A lysine on the last helix of the target, a PilT domain protein from Selenomonas, stood out at this site: in the starting nanobody's modelled complex, CDR1, CDR3 and the framework all met it. The structures and outcomes described here came from computation, and no affinity was measured.

Target: MMRILLDTNLLLDYLTEREPFYQAAYRIVLGCKNRDYEGIVAAHSIVDMFYILRKHFTNSERRKLLLAFFEILQVEAVDGEKLCTALKNGMFADFEDCLQVECAKSAAADFIITRNAKDYALSDVPILSPEQFVEKFGG

Starting nanobody: EVQLVESGGGLVQPGGSLTLSCAASGFTSSIIYIAWYRQAPGKKRELVAFITNVGRTNYMDSVKGRFTISRDNAKNSVYLQMNSLRAEDTAVYYCAASLEDELGNSWGQGTLVTVSS

The two are predicted to dock like this:
Amino acid sequence: MMRILLDTNLLLDYLTEREPFYQAAYRIVLGCKNRDYEGIVAAHSIVDMFYILRKHFTNSERRKLLLAFFEILQVEAVDGEKLCTALKNGMFADFEDCLQVECAKSAAADFIITRNAKDYALSDVPILSPEQFVEKFGG
Amino acid sequence: EVQLVESGGGLVQPGGSLTLSCAASGFTSSIIYIAWYRQAPGKKRELVAFITNVGRTNYMDSVKGRFTISRDNAKNSVYLQMNSLRAEDTAVYYCAASLEDELGNSWGQGTLVTVSS
């Protein structure tokens, strides 16, 4: 089964219904729910989303929305080894994106799905935009 | 303009083997993956296998263990080795390439594989 890591922004686009990005994000999350492919989210993305979503939802609503992802996605742990590897990688511009790549490698993801492909230029895991993924693999 | 040329299709008996080839040229940007799809009469086109630019492979469940995708970077070619062929594998097989700067796939013309006694 194909395995894809969904970055933080994709999941935020889904939860906040942010146009023009919502339609691709919705179809990707639906495909994960239907088990057309295995969706993965890094554990630090869950923490980031809880904070960011304070602008859109109450504390109770955020807890319910994020818990629902545990039924749909594999949550990939962030351990000391991943953190250390990402911190040592001085060639990667953004630490949190580097950590996404380490999680993708650890979870054996085939692709990272992100709107910000330039931020992942040094990724060892191939990158697709949400729209590319839907067009190339979507049903 | 990207061009994909499939070859190696034909008639084969059940249990037989066949190798499909896809020769790729005319790329304007980096390839993310090359894939094989198939379409049987009256069915939707379905993904069979893909190989990424870093060598990761993936297979649909019904062909796993029977089919092998590989690439030869020197020849810009991708191969699908099909073993233990079954009647259900009868289809037109399409090569598809995904380029970094394209929204969709670039497609070949297809090659027919018939598995029949």
């Amino acid at each position: 089964m194909m395995r894809i890591l969904l970055d933080t922004n994709l999941l935020l686009d889904y939860l906040t219904e942010r146009e023009p990005f919502y339609q691709a994000a919705y179809r990707i999350v639906l495909g994960c729910k239907n088990r057309d492919y295995e969706g993965i989210v890094a554990a630090h993305s869950i923490v980031d989303m809880f904070y960011i979503l304070r602008k859109h939802f109450t504390n109770s609503e955020r807890r319910k929305l994020l818990l629902a992802f545990f039924e749909i996605l594999q949550v990939e742990a962030v351990d000391g080894e991943k953190l250390c590897t990402a911190l040592k990688n001085g060639m990667f511009a953004d630490f949190e994106d580097c950590l996404q790549v380490e999680c993708a490698k650890s979870a054996a993801a085939d692709f990272i799905i992100t709107r910000n492909a330039k931020d992942y230029a040094l990724s060892d895991v191939p990158i697709l935009s949400p729209e590319q993924f839907v067009e190339k693999f979507g049903g | 303009e990207v061009q994909l040329v499939e070859s190696g299709g034909g008639l084969v008996q059940p249990g037989g083997s066949l190798t499909l080839s896809c020769a790729a040229s005319g790329f304007t940007s980096s390839i993310i993956y090359i894939a094989w799809y198939r379409q049987a009469p009256g069915k939707k086109r379905e993904l069979v296998a893909f190989i990424t630019n870093v060598g990761r492979t993936n297979y649909m469940d019904s062909v796993k263990g029977r089919f092998t995708i590989s690439r030869d970077n020197a020849k810009n070619s991708v191969y699908l080795q099909m073993n233990s062929l079954r009647a259900e594998d009868t289809a037109v097989y399409y090569c598809a390439a995904s380029l970094e700067d394209e929204l969709g796939n670039s497609w070949g013309q297809g090659t027919l594989v018939t598995v029949s006694s």

Numbering runs sequentially along each chain, with no antibody scheme. That lysine, K136, shared its helix with E131, Q132, E135 and F137. Nearby on the target lay the nonpolar F111, P126 and L128, and an edge formed by M1, M2, A108 and D110. All replacements were in the binder, and each mutant was built from and compared with the reference, the best design so far.

The first mutant changed N to H at position 58 and L to V at position 103. In CDR2, N58 had hydrogen-bonded to the target's D110 and M1 backbone; in CDR3, L103 had rested against target E131, Q132 and E135. Computed binding went down sharply. No reliable pose emerged, so neither replacement could be singled out.

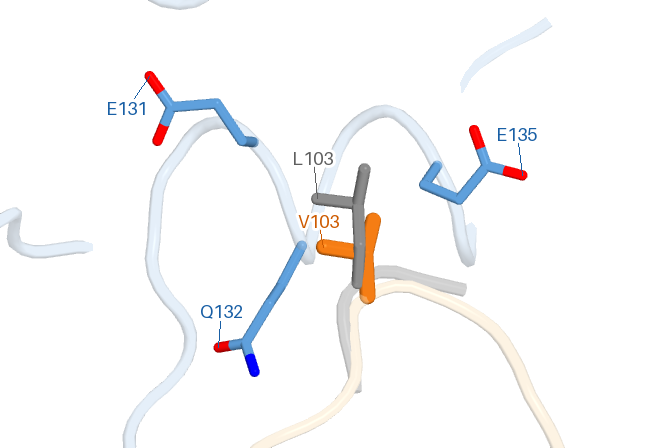
L to V at position 103, with the old side chain gray, the new one orange, and target E131, Q132 and E135 blue. Each close-up shows one of several predicted models, with close polar atoms joined by dashes; the discussion ignores those that don't recur across predictions.

Next came Y to I at position 33 and R to M at position 56. Y33, in CDR1, had lain against target F111, K136 and F137, while R56, in CDR2, had a salt bridge to D110 and a hydrogen bond to the A108 backbone. The pair was predicted to destabilize the complex severely. Its placement was uncertain, but losing both an aromatic ring and a charge pair was a plausible cause.

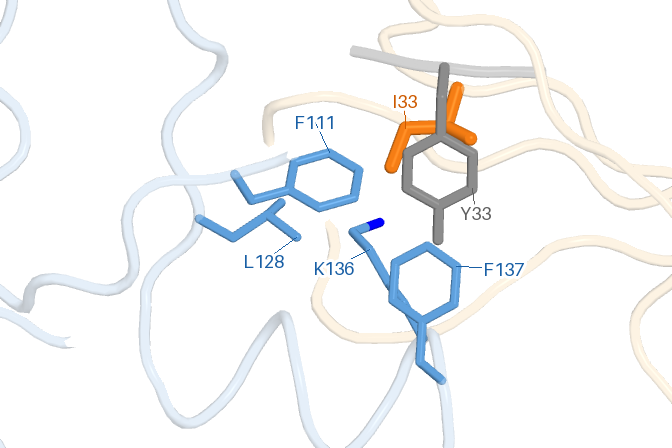
Y to I at position 33, with target F111, L128, K136 and F137.

Within CDR3, S to Q at position 98 was paired with L to S at position 99. S98 had hydrogen-bonded to target K136, whereas L99 only grazed Q132 and K136. This mutant came out far behind in the prediction, with no dependable pose. Glutamine may have been too long for the space beside the lysine.

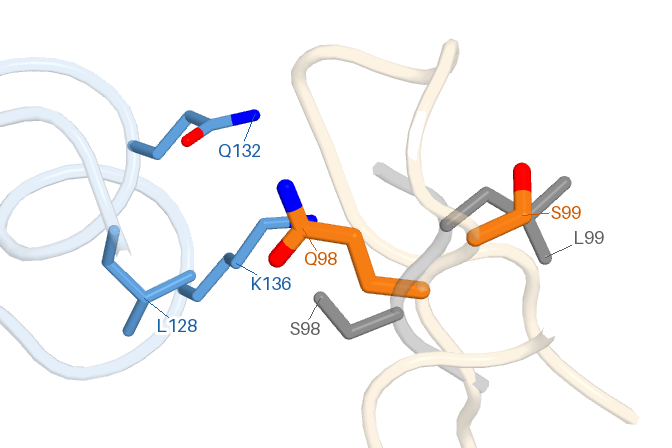
S to Q at position 98 and L to S at position 99, overlaid on the earlier pose with target L128, Q132 and K136.

S to L at position 98 and L to I at position 103 altered the serine beside target K136 and the leucine lying along the same helix. Computed binding dropped steeply. The model could not place the binder with confidence; crowding at 98 was again a possible reason.

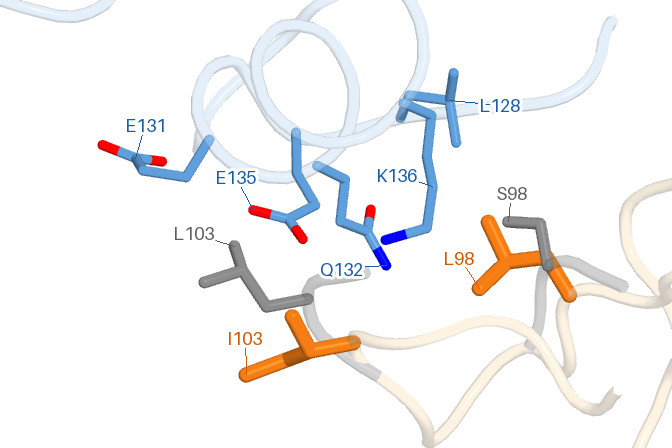
S to L at position 98 and L to I at position 103, with target E131, Q132, E135 and K136.

L to H at position 103 was tried alone, at the contact with target E131, Q132 and E135. It was predicted to destabilize the complex greatly. No trustworthy contacts could be read, though the polar ring perhaps suited the carbon stems of those side chains less well than leucine.

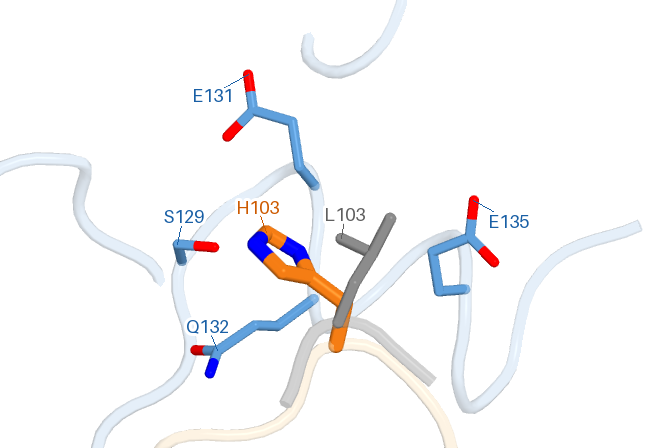
L to H at position 103, with target S129, E131, Q132 and E135.

R to H at position 56 and N to V at position 58 changed both polar partners of target D110. The mutant fell far behind in the prediction and lacked a clear pose. Histidine is mostly neutral and valine's side chain cannot hydrogen-bond, so the aspartate was probably left unsatisfied.

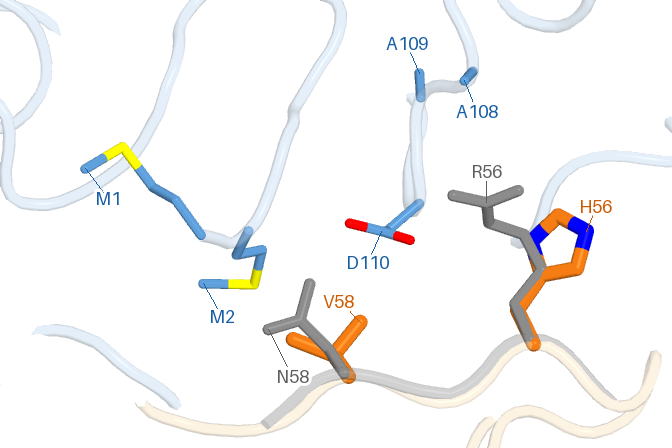
R to H at position 56 and N to V at position 58, with target M1, A108 and D110.

Another mutant put S to R at position 98, against target K136, together with L to D at position 99, at the fringe of Q132 and K136. Computed binding went far down, and the geometry was unresolved. A long, positive arginine might have both crowded and repelled the lysine.

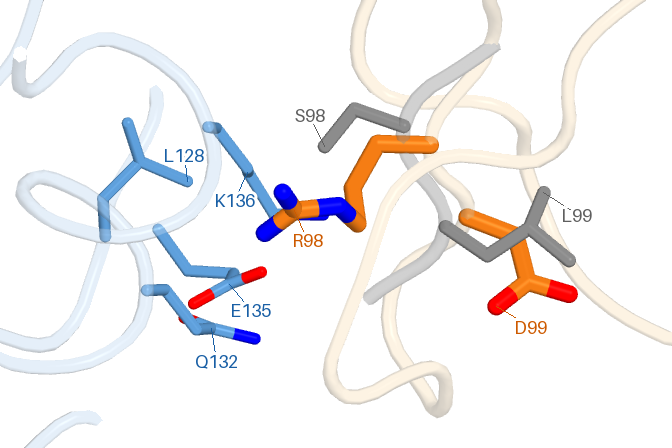
S to R at position 98 and L to D at position 99, overlaid on the earlier pose with target Q132, E135 and K136.

F to R at position 50 accompanied N to V at position 58. The CDR2 ring had touched target M2, D110, F111 and F137, beside the asparagine's bonds to M1 and D110. Strong destabilization was predicted, without a credible pose. Any attraction between arginine and D110 apparently failed to make up for the ring and amide removed.

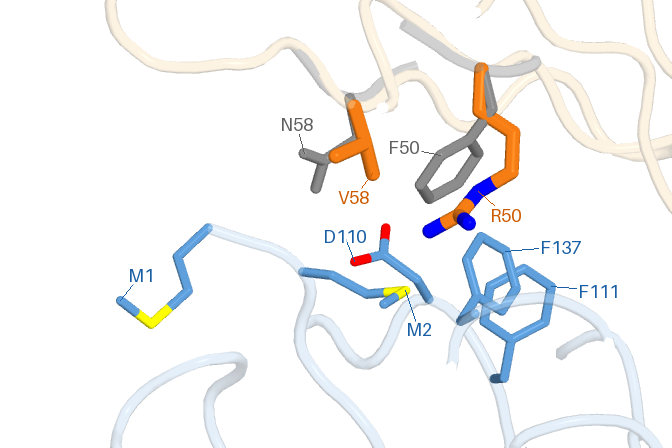
F to R at position 50 and N to V at position 58, overlaid on the earlier pose with target M1, M2, D110, F111 and F137.

S to G at position 98 and L to V at position 103 changed the serine bonded to target K136 and the leucine against E131, Q132 and E135. Computed binding went up sharply, and this mutant became the reference. G98 scarcely reached K136 and V103 kept only E131 and E135, but the binder's L99 backbone now hydrogen-bonded to K136, and its N105 to that lysine's backbone. Glycine probably let the loop settle around the lysine, although it was never tested alone.

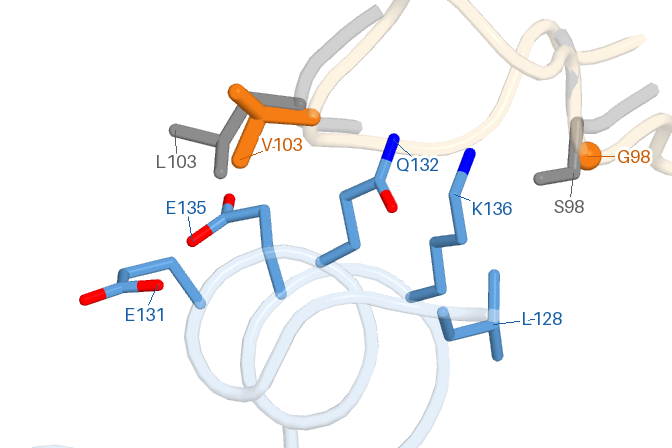
S to G at position 98 and L to V at position 103, with target E131, Q132, E135 and K136.

On that background came N to D at position 105, where the CDR3 asparagine had leaned on target K136 and bonded to its backbone. The mutant came out far behind in the prediction. D105 formed a salt bridge with K136, but the backbone bond vanished, as did binder L99's bond to K136 and binder I32's contact with F111. Aspartate's side chain cannot donate to a backbone carbonyl, and charge seemed a poor substitute.

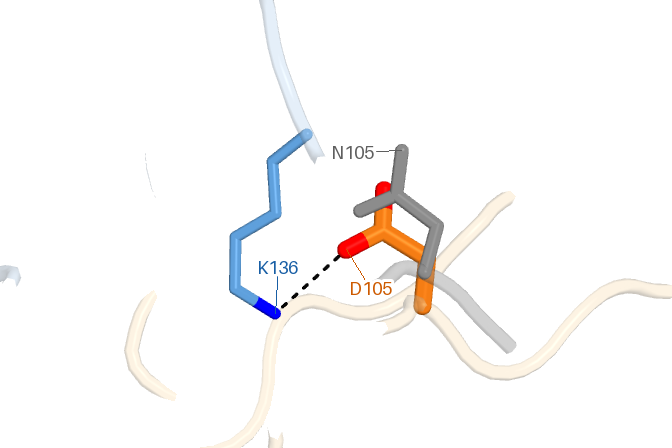
N to D at position 105, with target K136.

T to Y at position 52 was combined with L to Y at position 99. T52, in CDR2, had sat against target F111 and P126, and L99 had bonded to K136 through its backbone. Computed binding fell heavily. With no reliable pose, crowding by either ring remained a guess.

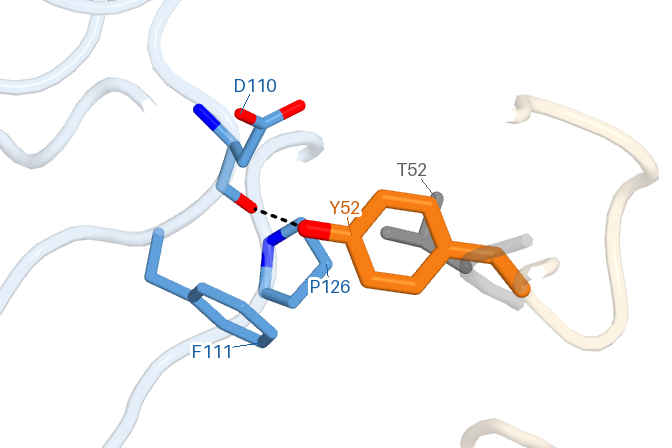
T to Y at position 52, with target D110, F111 and P126.

V to Y at position 103, beside target E131 and E135, was joined to N to D at position 105, beside K136. Together they were predicted to destabilize the complex. Y103 kept both glutamate contacts and D105 again traded its backbone bond for a salt bridge, while binder L99 lost its K136 bond and binder V54 left P126. The setback was smaller than with D105 alone, suggesting that tyrosine was tolerated.

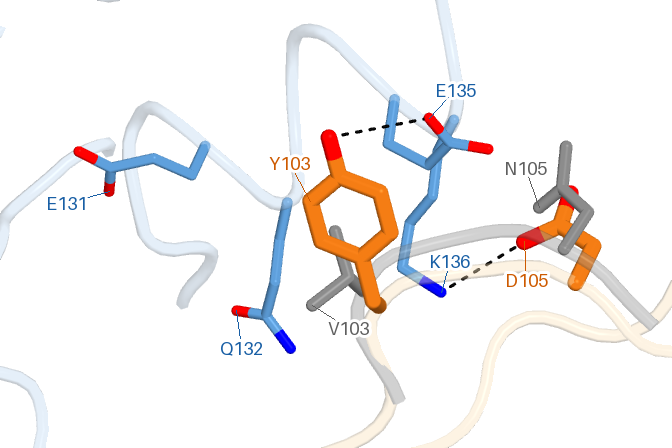
V to Y at position 103 and N to D at position 105, with target E131, Q132, E135 and K136.

I to L at position 32 and N to F at position 58 altered a CDR1 contact with target F111 and L128 and the partner of M1 and D110. The prediction put this mutant far behind, with its placement unsettled. Like every mutant lacking N58, it may have suffered from losing the amide's hydrogen bonds.

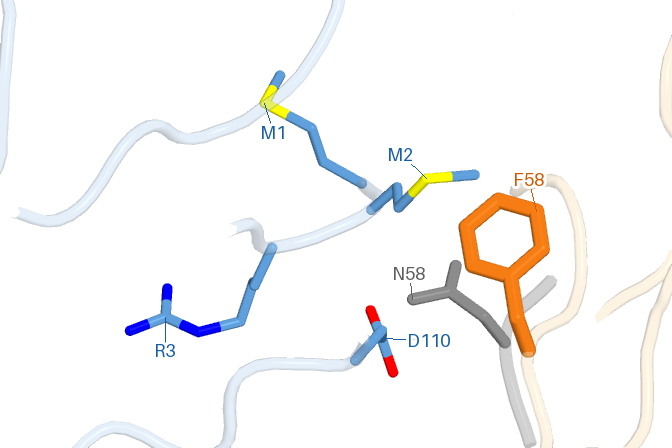
N to F at position 58, with target M1, M2, R3 and D110.

E to V at position 100 came with V to L at position 103. In CDR3, E100 had bonded through its backbone to target Q132, and V103 had touched E131 and E135. Computed binding went up, and both replacements entered the reference. V100 kept the backbone bond, L103 regained Q132, and binder I32 shifted from target F111 to P126. Leucine's longer reach, less negative charge near an acidic helix, or both could have helped.

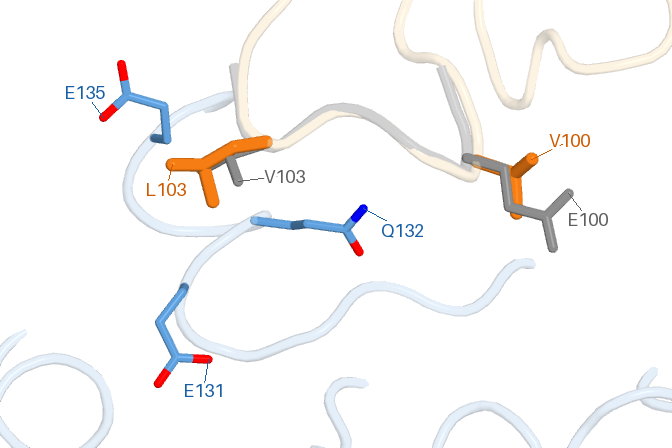
E to V at position 100 and V to L at position 103, with target E131, Q132 and E135.

Y to W at position 33 and L to N at position 103 changed the ring against target F111, K136 and F137 and the leucine against E131, Q132 and E135. They were predicted to destabilize the complex badly. No firm pose resulted; tryptophan may have been too large, or asparagine too short and polar.

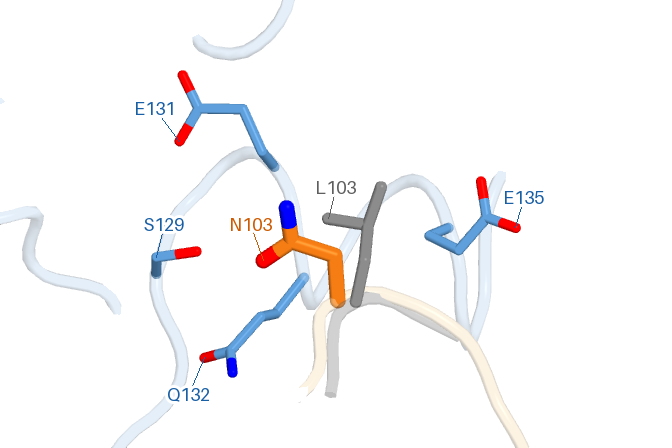
L to N at position 103, with target S129, E131, Q132 and E135.

Y to D at position 59 replaced a CDR2 residue that only brushed target M1. This mutant came out ahead in the prediction and became the reference. D59 was just as marginal to M1, so the contacts did not explain the gain.

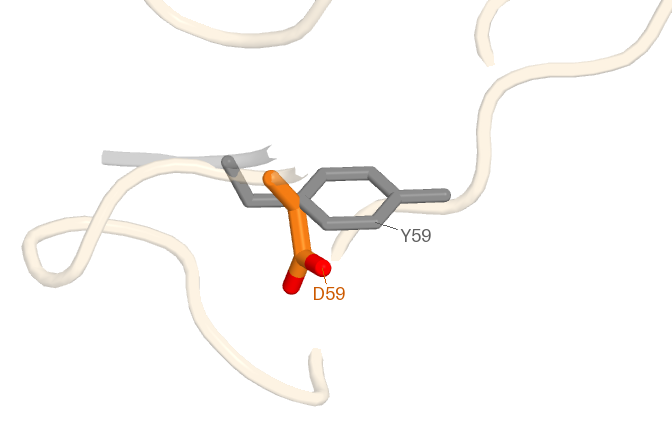
Y to D at position 59, with no target residue near enough to draw.

That mutant was the best overall, far ahead of the start in the prediction and with a confidently modelled interface. It carried D59, G98 and V100, with leucine restored at 103.

Final nanobody: EVQLVESGGGLVQPGGSLTLSCAASGFTSSIIYIAWYRQAPGKKRELVAFITNVGRTNDMDSVKGRFTISRDNAKNSVYLQMNSLRAEDTAVYYCAAGLVDELGNSWGQGTLVTVSS

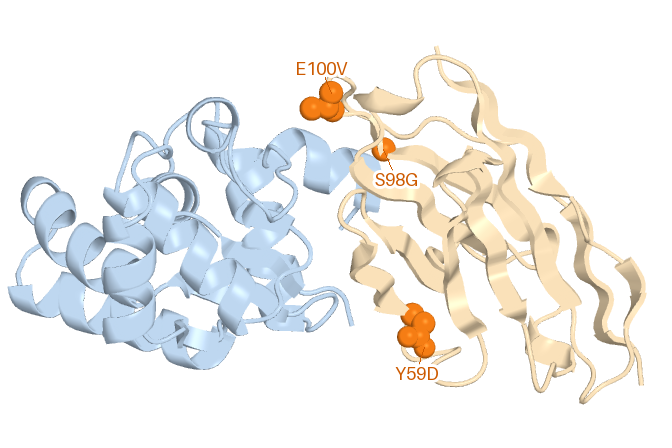
The final complex, with the target pale blue, the binder pale orange and side chains differing from the start as orange spheres.

The predictions favored a binder that surrounded target K136 with hydrogen bonds, from the CDR3 backbone at 99, 102 and 104 and from Y37 and N105. Glycine at 98 suited that arrangement, with valine at 100 and leucine at 103 along the helix. They favored keeping the aromatic Y33 and F50 on target F111, L47 on F137, the compact T52 and V54 on P126, and the positive R56 and amide N58 at D110, although these were either untested or changed only in pairs. Aspartate at 59 was preferred for unclear reasons. The clearest things to avoid were aspartate at 105 and histidine at 103, followed, on the evidence of paired replacements, by larger side chains at 98 and the loss of either polar partner of target D110.